The target is 16S rRNA (guanine(966)-N(2))-methyltransferase RsmD from a Rhodothermales bacterium.

Target sequence: MRIIAGSLKRRTLSIPKGLDVRPTTDRVREAVFSWIVSRVDLEGLNVLDLFAGSGALAFEAISRGADEALLVEKSPRIADVIRQNADHLGISDQVRVASADALTWLGRSSAQFDLVFADPPYDYPDFESLPDAVLSRLTPDGILILEHGKPGQYEEHPQLVDQRRYGRTNVAFFRPDADTEEIAEDT

Starting minibinder: PPSDYRMSERDARFLLHRARKRGAPTDPGEVLRFLRDPANADLVAPFDEDAGPEDVIDAFIAVFEALQ

Here is the predicted structure of the unmutated complex.
């Protein structure tokens, strides 16, 4: 796995062996960042990766100009691999890894972020509540990028501003102050 | 009495990075005053699951002096 663009372009990441880590494909990651950069200048932004895995999304954001990233990863062994990748890339001072459950961490933290990535495991039990849990941690112009597998999952969510489908992967995009029509009249 | 919370060198470097980007001074006594200023309370927010803000700042200063 490697960084696609920016100051760390073509640098490689070590991927943890033998765990339920589902790295975003290069195609999906490229498409997600194409969506982001057409709407947002990444320079100076603070990033959160709630289900970090390899750290690929957060490291890509830093490579493209984001100032810092906080990565939440429940497995201490996977968290150590993320730290080693940050060391190898020379960005350790811009990266913090919290070994924690994503929703527990969100419930205990008051930190705010400009860009939040969430790629939970496919059987994650709290998909329905996840966007609302994150939206309170977005800055006013912040964006949540949420990967999921169920078409139409967030179709009626008032803060949903876009969604894209890449094979079996769905990506939903949320803003805290989305200008959407009232959804309730369609149900 | 001192907190049980201890900050790793990695976390201290991360917080220092945040503080420097916000314009924190280089003098150790001024860094402490800077972090305790309510206008800068968000700088320690990424650590608030670990300890209260006073404990985070105290732990940071102990490591920060060692990083000099």
């Amino acid at each position: 796995m490697r960084i696609i663009a920016g100051s760390l372009k073509r640098r490689t990441l070590s991927i943890p062996k033998g765990l339920d880590v589902r790295p975003t494909t290069d195609r999906v990651r490229e498409a997600v960042f194409s969506w982001i950069v057409s709407r947002v200048d990444l320079e100076g932004l603070n990033v959160l990766d709630l289900f970090a895995g390899s750290g690929a999304l957060a490291f890509e954001a830093i490579s493209r100009g984001a100032d810092e990233a906080l990565l939440v990863e429940k497995s201490p062994r996977i968290a150590d691999v993320i730290r080693q990748n940050a060391d190898h890339l020379g960005i350790s001072d811009q990266v913090r890894v919290a070994s924690a459950d994503a929703l527990t961490w969100l419930g205990r933290s008051s930190a705010q972020f400009d860009l939040v990535f969430a790629d939970p495991p496919y059987d994650y039990p709290d998909f329905e509540s996840l966007p609302d849990a994150v939206l309170s941690r977005l800055t006013p112009d912040g964006i949540l990028i949420l990967e999921h597998g169920k078409p139409g999952q967030y179709e009626e969510h008032p803060q949903l501003v876009d969604q894209r489908r890449y094979g079996r992967t769905n990506v939903a995009f949320f803003r805290p102050d989305a200008d959407t029509e009232e959804i309730a009249e369609d149900t | 009495p001192p907190s049980d919370y201890r900050m790793s060198e990695r976390d201290a470097r991360f917080l220092l990075h945040r503080a420097r980007k916000r314009g924190a001074p280089t003098d150790p006594g001024e860094v402490l005053r800077f972090l305790r200023d309510p206008a800068n309370a968000d700088l320690v927010a990424p650590f608030d699951e670990d300890a209260g803000p006073e404990d985070v700042i105290d732990a940071f200063i102990a490591v920060f002096e060692a990083l000099q």

All structures and binding outcomes here are computed predictions, untested by experiment.

## Candidate 1

Problem: What is R10K/D11T/F14W/E49Q in the binder likely to do to binding?

Solution: Likely diminish it greatly. The starting binder's R10 and D11 form salt bridges with target D87 and R96, while F14 and E49 provide packing. The variant cannot be placed reliably, and no single substitution can be blamed.

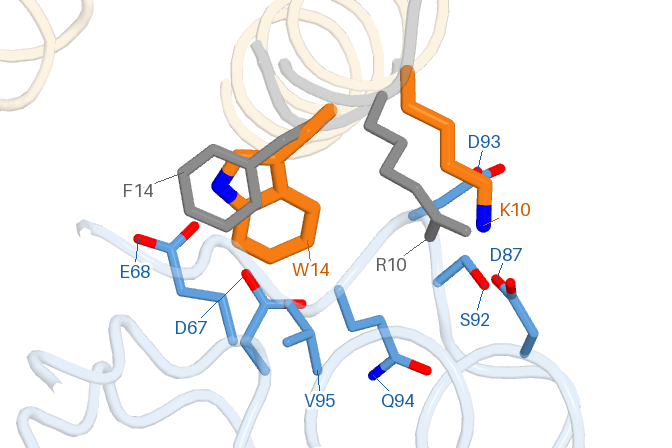
F14W and R10K overlaid on the earlier pose, with old side chains gray, new ones orange, and target residues, including E68 and D87, blue. Dashes in these pictures mark polar contacts in a single prediction; the text counts only contacts that most of the models share.

## Candidate 2

Problem: Should the P46D variant bind worse than the running best, still the starting design?

Solution: Yes, it is predicted to. Aspartate keeps the backbone hydrogen bond to target R96 and reaches target L70, but binder D48 loses target S109, and binder R18 stops packing against target E68. Proline's rigidity may help position the interface.

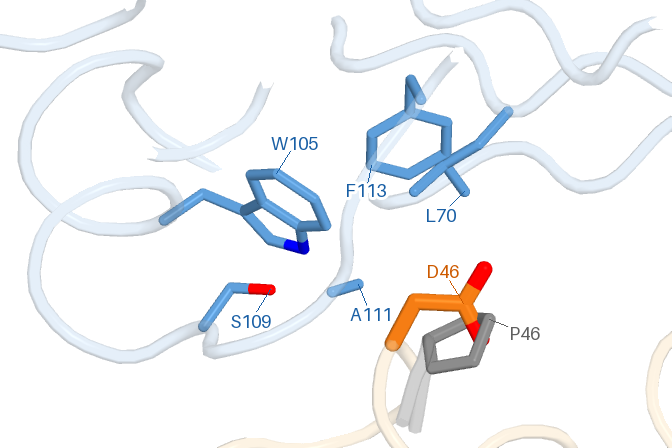
P46D beside target L70 and S109.

## Candidate 3

Problem: How does F14K alter the way the binder recognises the target?

Solution: Predicted recognition worsens sharply. From helix 1, phenylalanine lies against target E68, Q94, V95 and R96. Lysine yields no dependable pose, perhaps because a flexible cation poorly replaces a broad ring beside arginine.

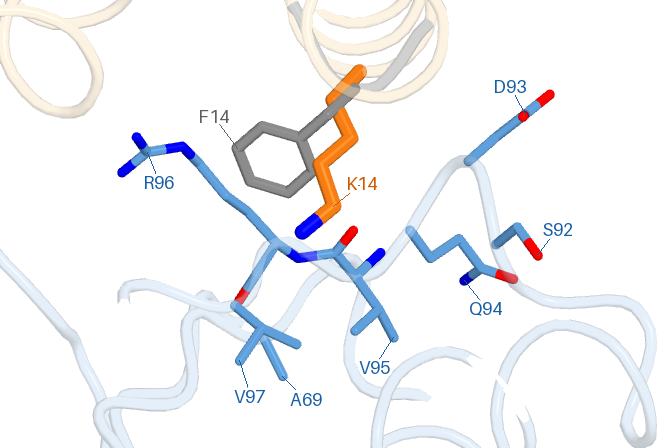
F14K overlaid on the earlier pose near target Q94, V95 and R96.

## Candidate 4

Problem: Would D50E hurt how this binder sticks to the target?

Solution: No, it is predicted to help. In helix 3, aspartate has no lasting target contact, whereas glutamate forms a salt bridge with target R96, presumably through its extra reach. This becomes the running best.

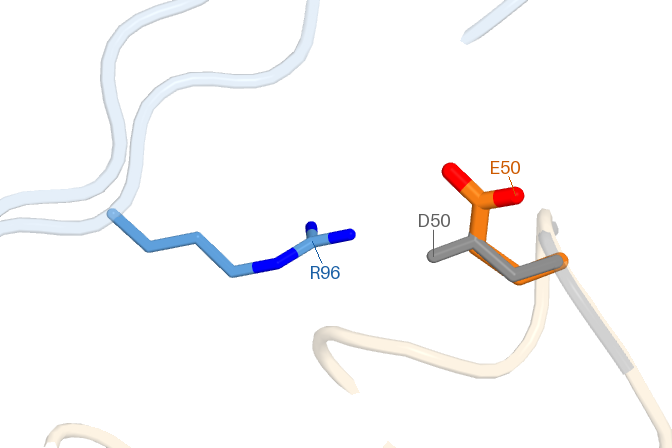
D50E beside target R96.

## Candidate 5

Problem: What is E49R likely to do to binding?

Solution: Likely diminish it. Arginine still rests against target W105 and R108, but gives up glutamate's salt bridge to target R96 and hydrogen bond to W105. Its positive charge also sits near R108, suggesting repulsion.

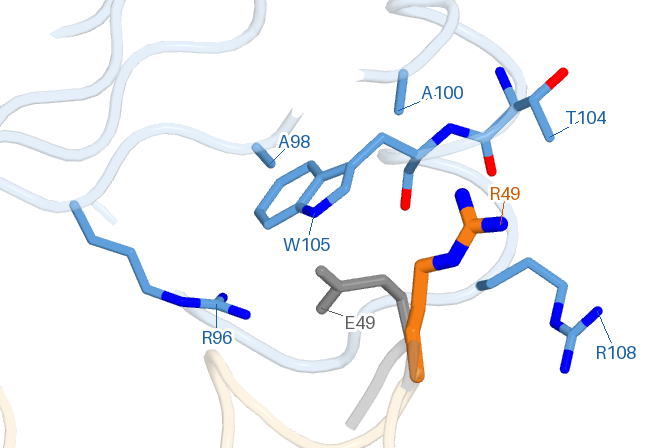
E49R among target R96, W105 and R108.

## Candidate 6

Problem: Should we expect R10T to bind worse than the running best?

Solution: Yes, modelled binding is weaker. This helix 1 arginine packs against target R83 and pairs with target D87, while threonine only grazes target S92 and V95. The salt bridge seems worth the nearby like charge of R83.

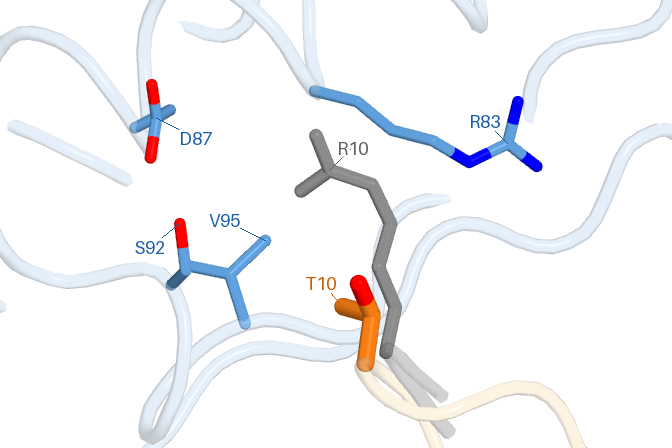
R10T near target R83, D87 and S92.

## Candidate 7

Problem: How does E49A change recognition of the target?

Solution: Predicted recognition improves. Alanine sits against target W105, R108 and S109, although glutamate's salt bridge and hydrogen bond disappear, as does binder P46's contact with target A111. The contacts do not readily explain the gain. E49A joins D50E in the running best.

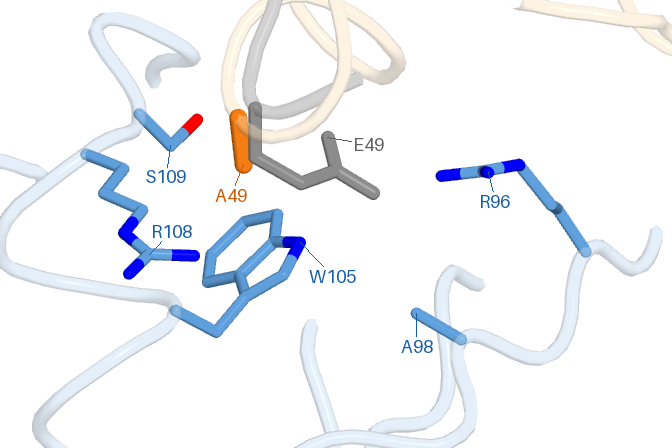
E49A beside target W105, R108 and S109.

## Candidate 8

Problem: Would A49K hurt the binder's hold on the target?

Solution: Yes, it is predicted to hurt badly. Alanine fits against target W105, R108 and S109, but lysine leaves the binding arrangement uncertain. As with arginine, positive charge near R108 is a plausible cause.

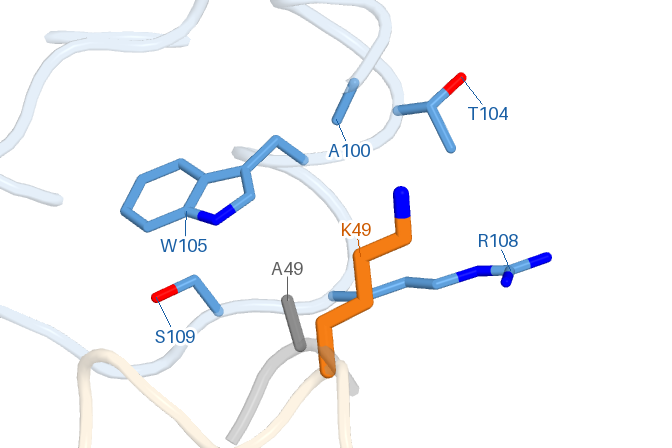
A49K near target W105 and R108.

## Candidate 9

Problem: What is the likely effect of F47Y on binding?

Solution: It likely diminishes binding. Both rings pack from helix 3 against target R96, so the contacts leave the cost of the added hydroxyl unexplained.

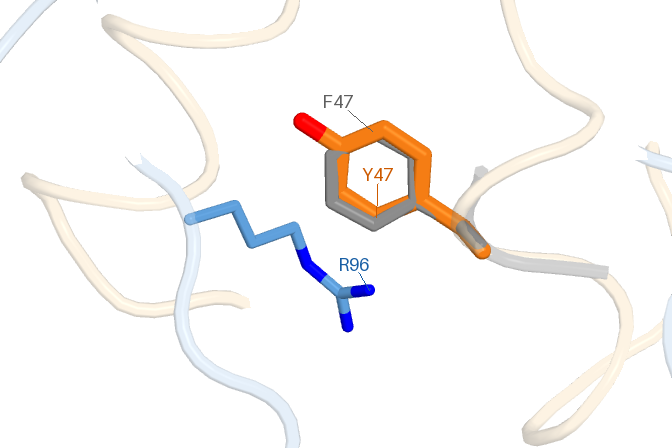
F47Y beside target R96.

## Candidate 10

Problem: Should the A49M variant bind worse than the running best?

Solution: No, predicted binding is about the same. Methionine keeps target W105 and R108 and trades target S109 for A100, while binder D48 loses its hydrogen bond to S109. A larger neutral side chain appears tolerated, but alanine stays.

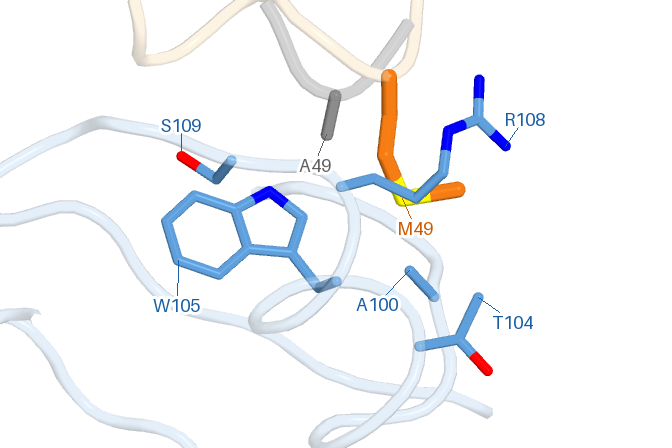
A49M among target A100, W105 and R108.

## Candidate 11

Problem: How does F47R alter recognition of the target?

Solution: Modelled recognition worsens greatly. Phenylalanine leans on target R96, whereas the variant has no trustworthy pose. Replacing the ring with arginine may turn useful packing into charge repulsion.

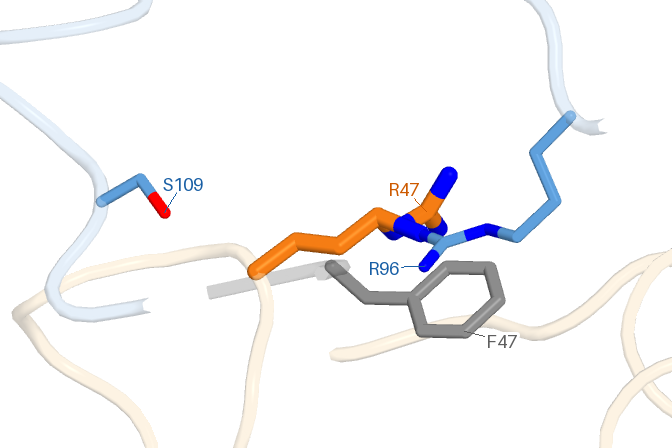
F47R near target R96 and S109.

## Candidate 12

Problem: Would P46F hurt how the binder sticks?

Solution: Yes, it is predicted to hurt. Phenylalanine retains the backbone hydrogen bond to target R96 and adds packing with target N46, L70 and F113. Aspartate also gains a contact here yet fares worse, so proline's constrained backbone may matter more than added packing.

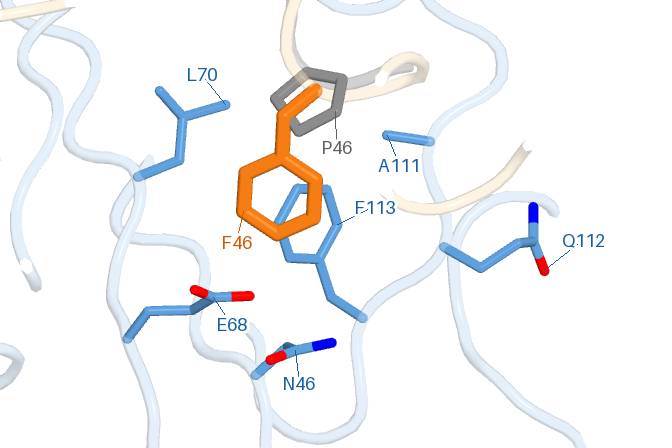
P46F among target N46, L70 and F113.

## Candidate 13

Problem: What is D48E likely to do to binding?

Solution: Likely enhance it. Glutamate keeps the hydrogen bonds to target S110. Binder positions 48 and 49 let go of target S109, but binder A45 gains a backbone hydrogen bond to it, and binder P46 meets target A111. Helix 3 may settle more favorably, and D48E is carried forward.

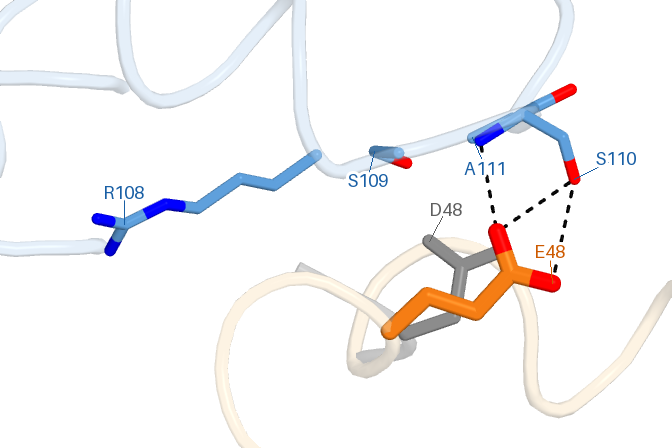
D48E beside target S109, S110 and A111.

## Candidate 14

Problem: Should A19L/D27E/R33A/A49D bind worse than the running best?

Solution: No, it is expected to bind better. Binder position 49 exchanges a backbone hydrogen bond with target R108 for a salt bridge to target R96, and packs against target W105 and R108. Binder positions 19 (helix 1), 27 (a loop) and 33 (helix 2) make no persistent target contact before or after. All four substitutions are kept, though their separate contributions are unknown.

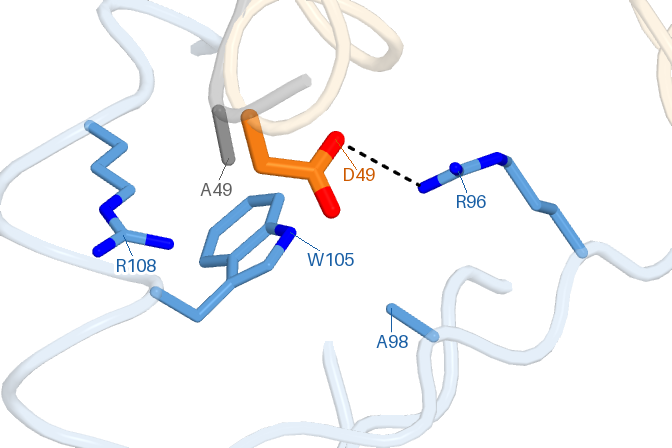
A49D among target R96, W105 and R108.

## Candidate 15

Problem: How does F47R alter recognition in this new background?

Solution: Predicted recognition again worsens greatly. With the ring against target R96 gone, no convincing pose emerges. The acidic neighbours at binder positions 48 to 50 apparently cannot compensate.

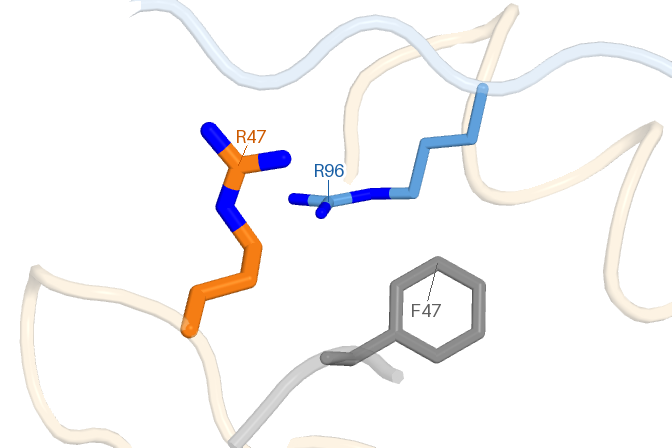
F47R overlaid on the earlier pose beside target R96.

## Candidate 16

Problem: Would R10Q/H17R/G29A/E48L hurt binding?

Solution: Yes, the predicted harm is large. Binder R17 gains a salt bridge to target D67, where histidine makes hydrogen bonds, but binder Q10 loses the bridge to target D87. Binder L48 gives up the hydrogen bonds to target S110 and only brushes target R108, while binder position 29 in helix 2 stays off the interface. The lost polar contacts may outweigh the gain, though the effects cannot be separated.

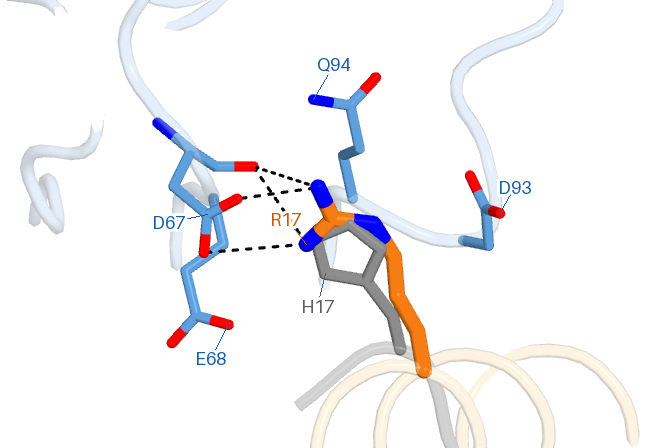
H17R near target D67, D93 and Q94.

## Candidate 17

Problem: What is R18E likely to do to binding?

Solution: Likely diminish it severely. This helix 1 arginine forms a salt bridge with target E68, and the variant cannot be positioned with confidence. Reversing the charge probably sets two acids against each other.

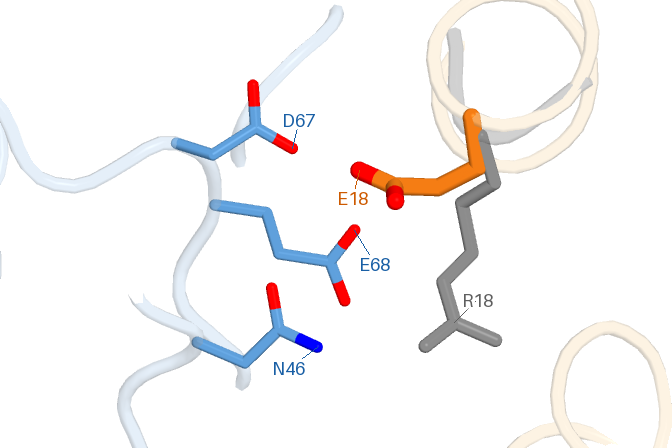
R18E overlaid on the earlier pose near target D67 and E68.

## Candidate 18

Problem: Should R10H/D11F/H17D/E48Y bind worse than the running best?

Solution: Yes, it is predicted to bind far worse. The substitutions replace the partners of target D87, R96, D67 and S110, respectively, and no reliable complex results. Binder D17 might repel target D67, but that change is not tested alone.

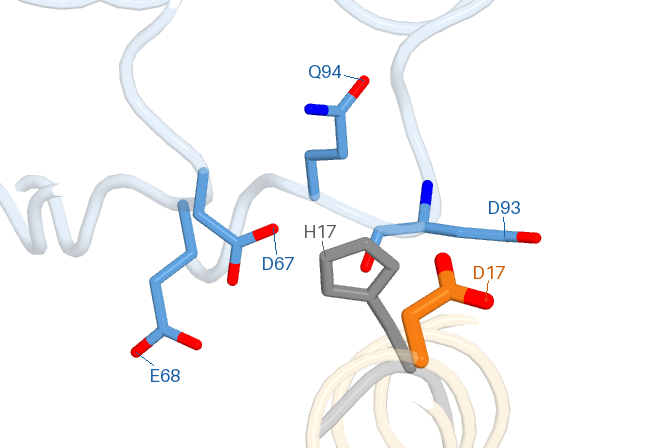
H17D overlaid on the earlier pose near target D67 and D93.

## What the predictions favor

The best design is candidate 14, carrying A19L/D27E/R33A/D48E/E49D/D50E relative to the start. Its interface is modelled with confidence, and its predicted binding is far better than the starting design's.

Final sequence: PPSDYRMSERDARFLLHRLRKRGAPTEPGEVLAFLRDPANADLVAPFEDEAGPEDVIDAFIAVFEALQ

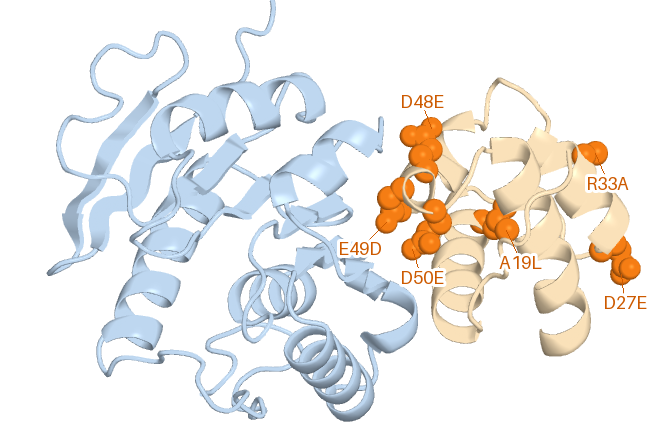
The final complex, with the target pale blue, the binder pale orange, and side chains that differ from the start as orange spheres.

On binder helix 1, the predictions favor arginines at 10 and 18, opposite target D87 and E68, with phenylalanine at 14 between them. Binder D11 pairs with target R96, and binder H17 and K21 engage target D67, although none of these three is varied alone.

On helix 3, they favor proline at 46, phenylalanine at 47 against target R96, glutamate at 48 for target S110, and glutamate at 50 to reach R96. Position 49 accepts alanine or methionine and holds aspartate in the best combination.

The changes to avoid are positive charge at binder positions 14, 47 or 49, all near target arginines, and negative charge at 18. Extra contacts alone do not ensure better predicted binding, as both replacements of binder P46 show.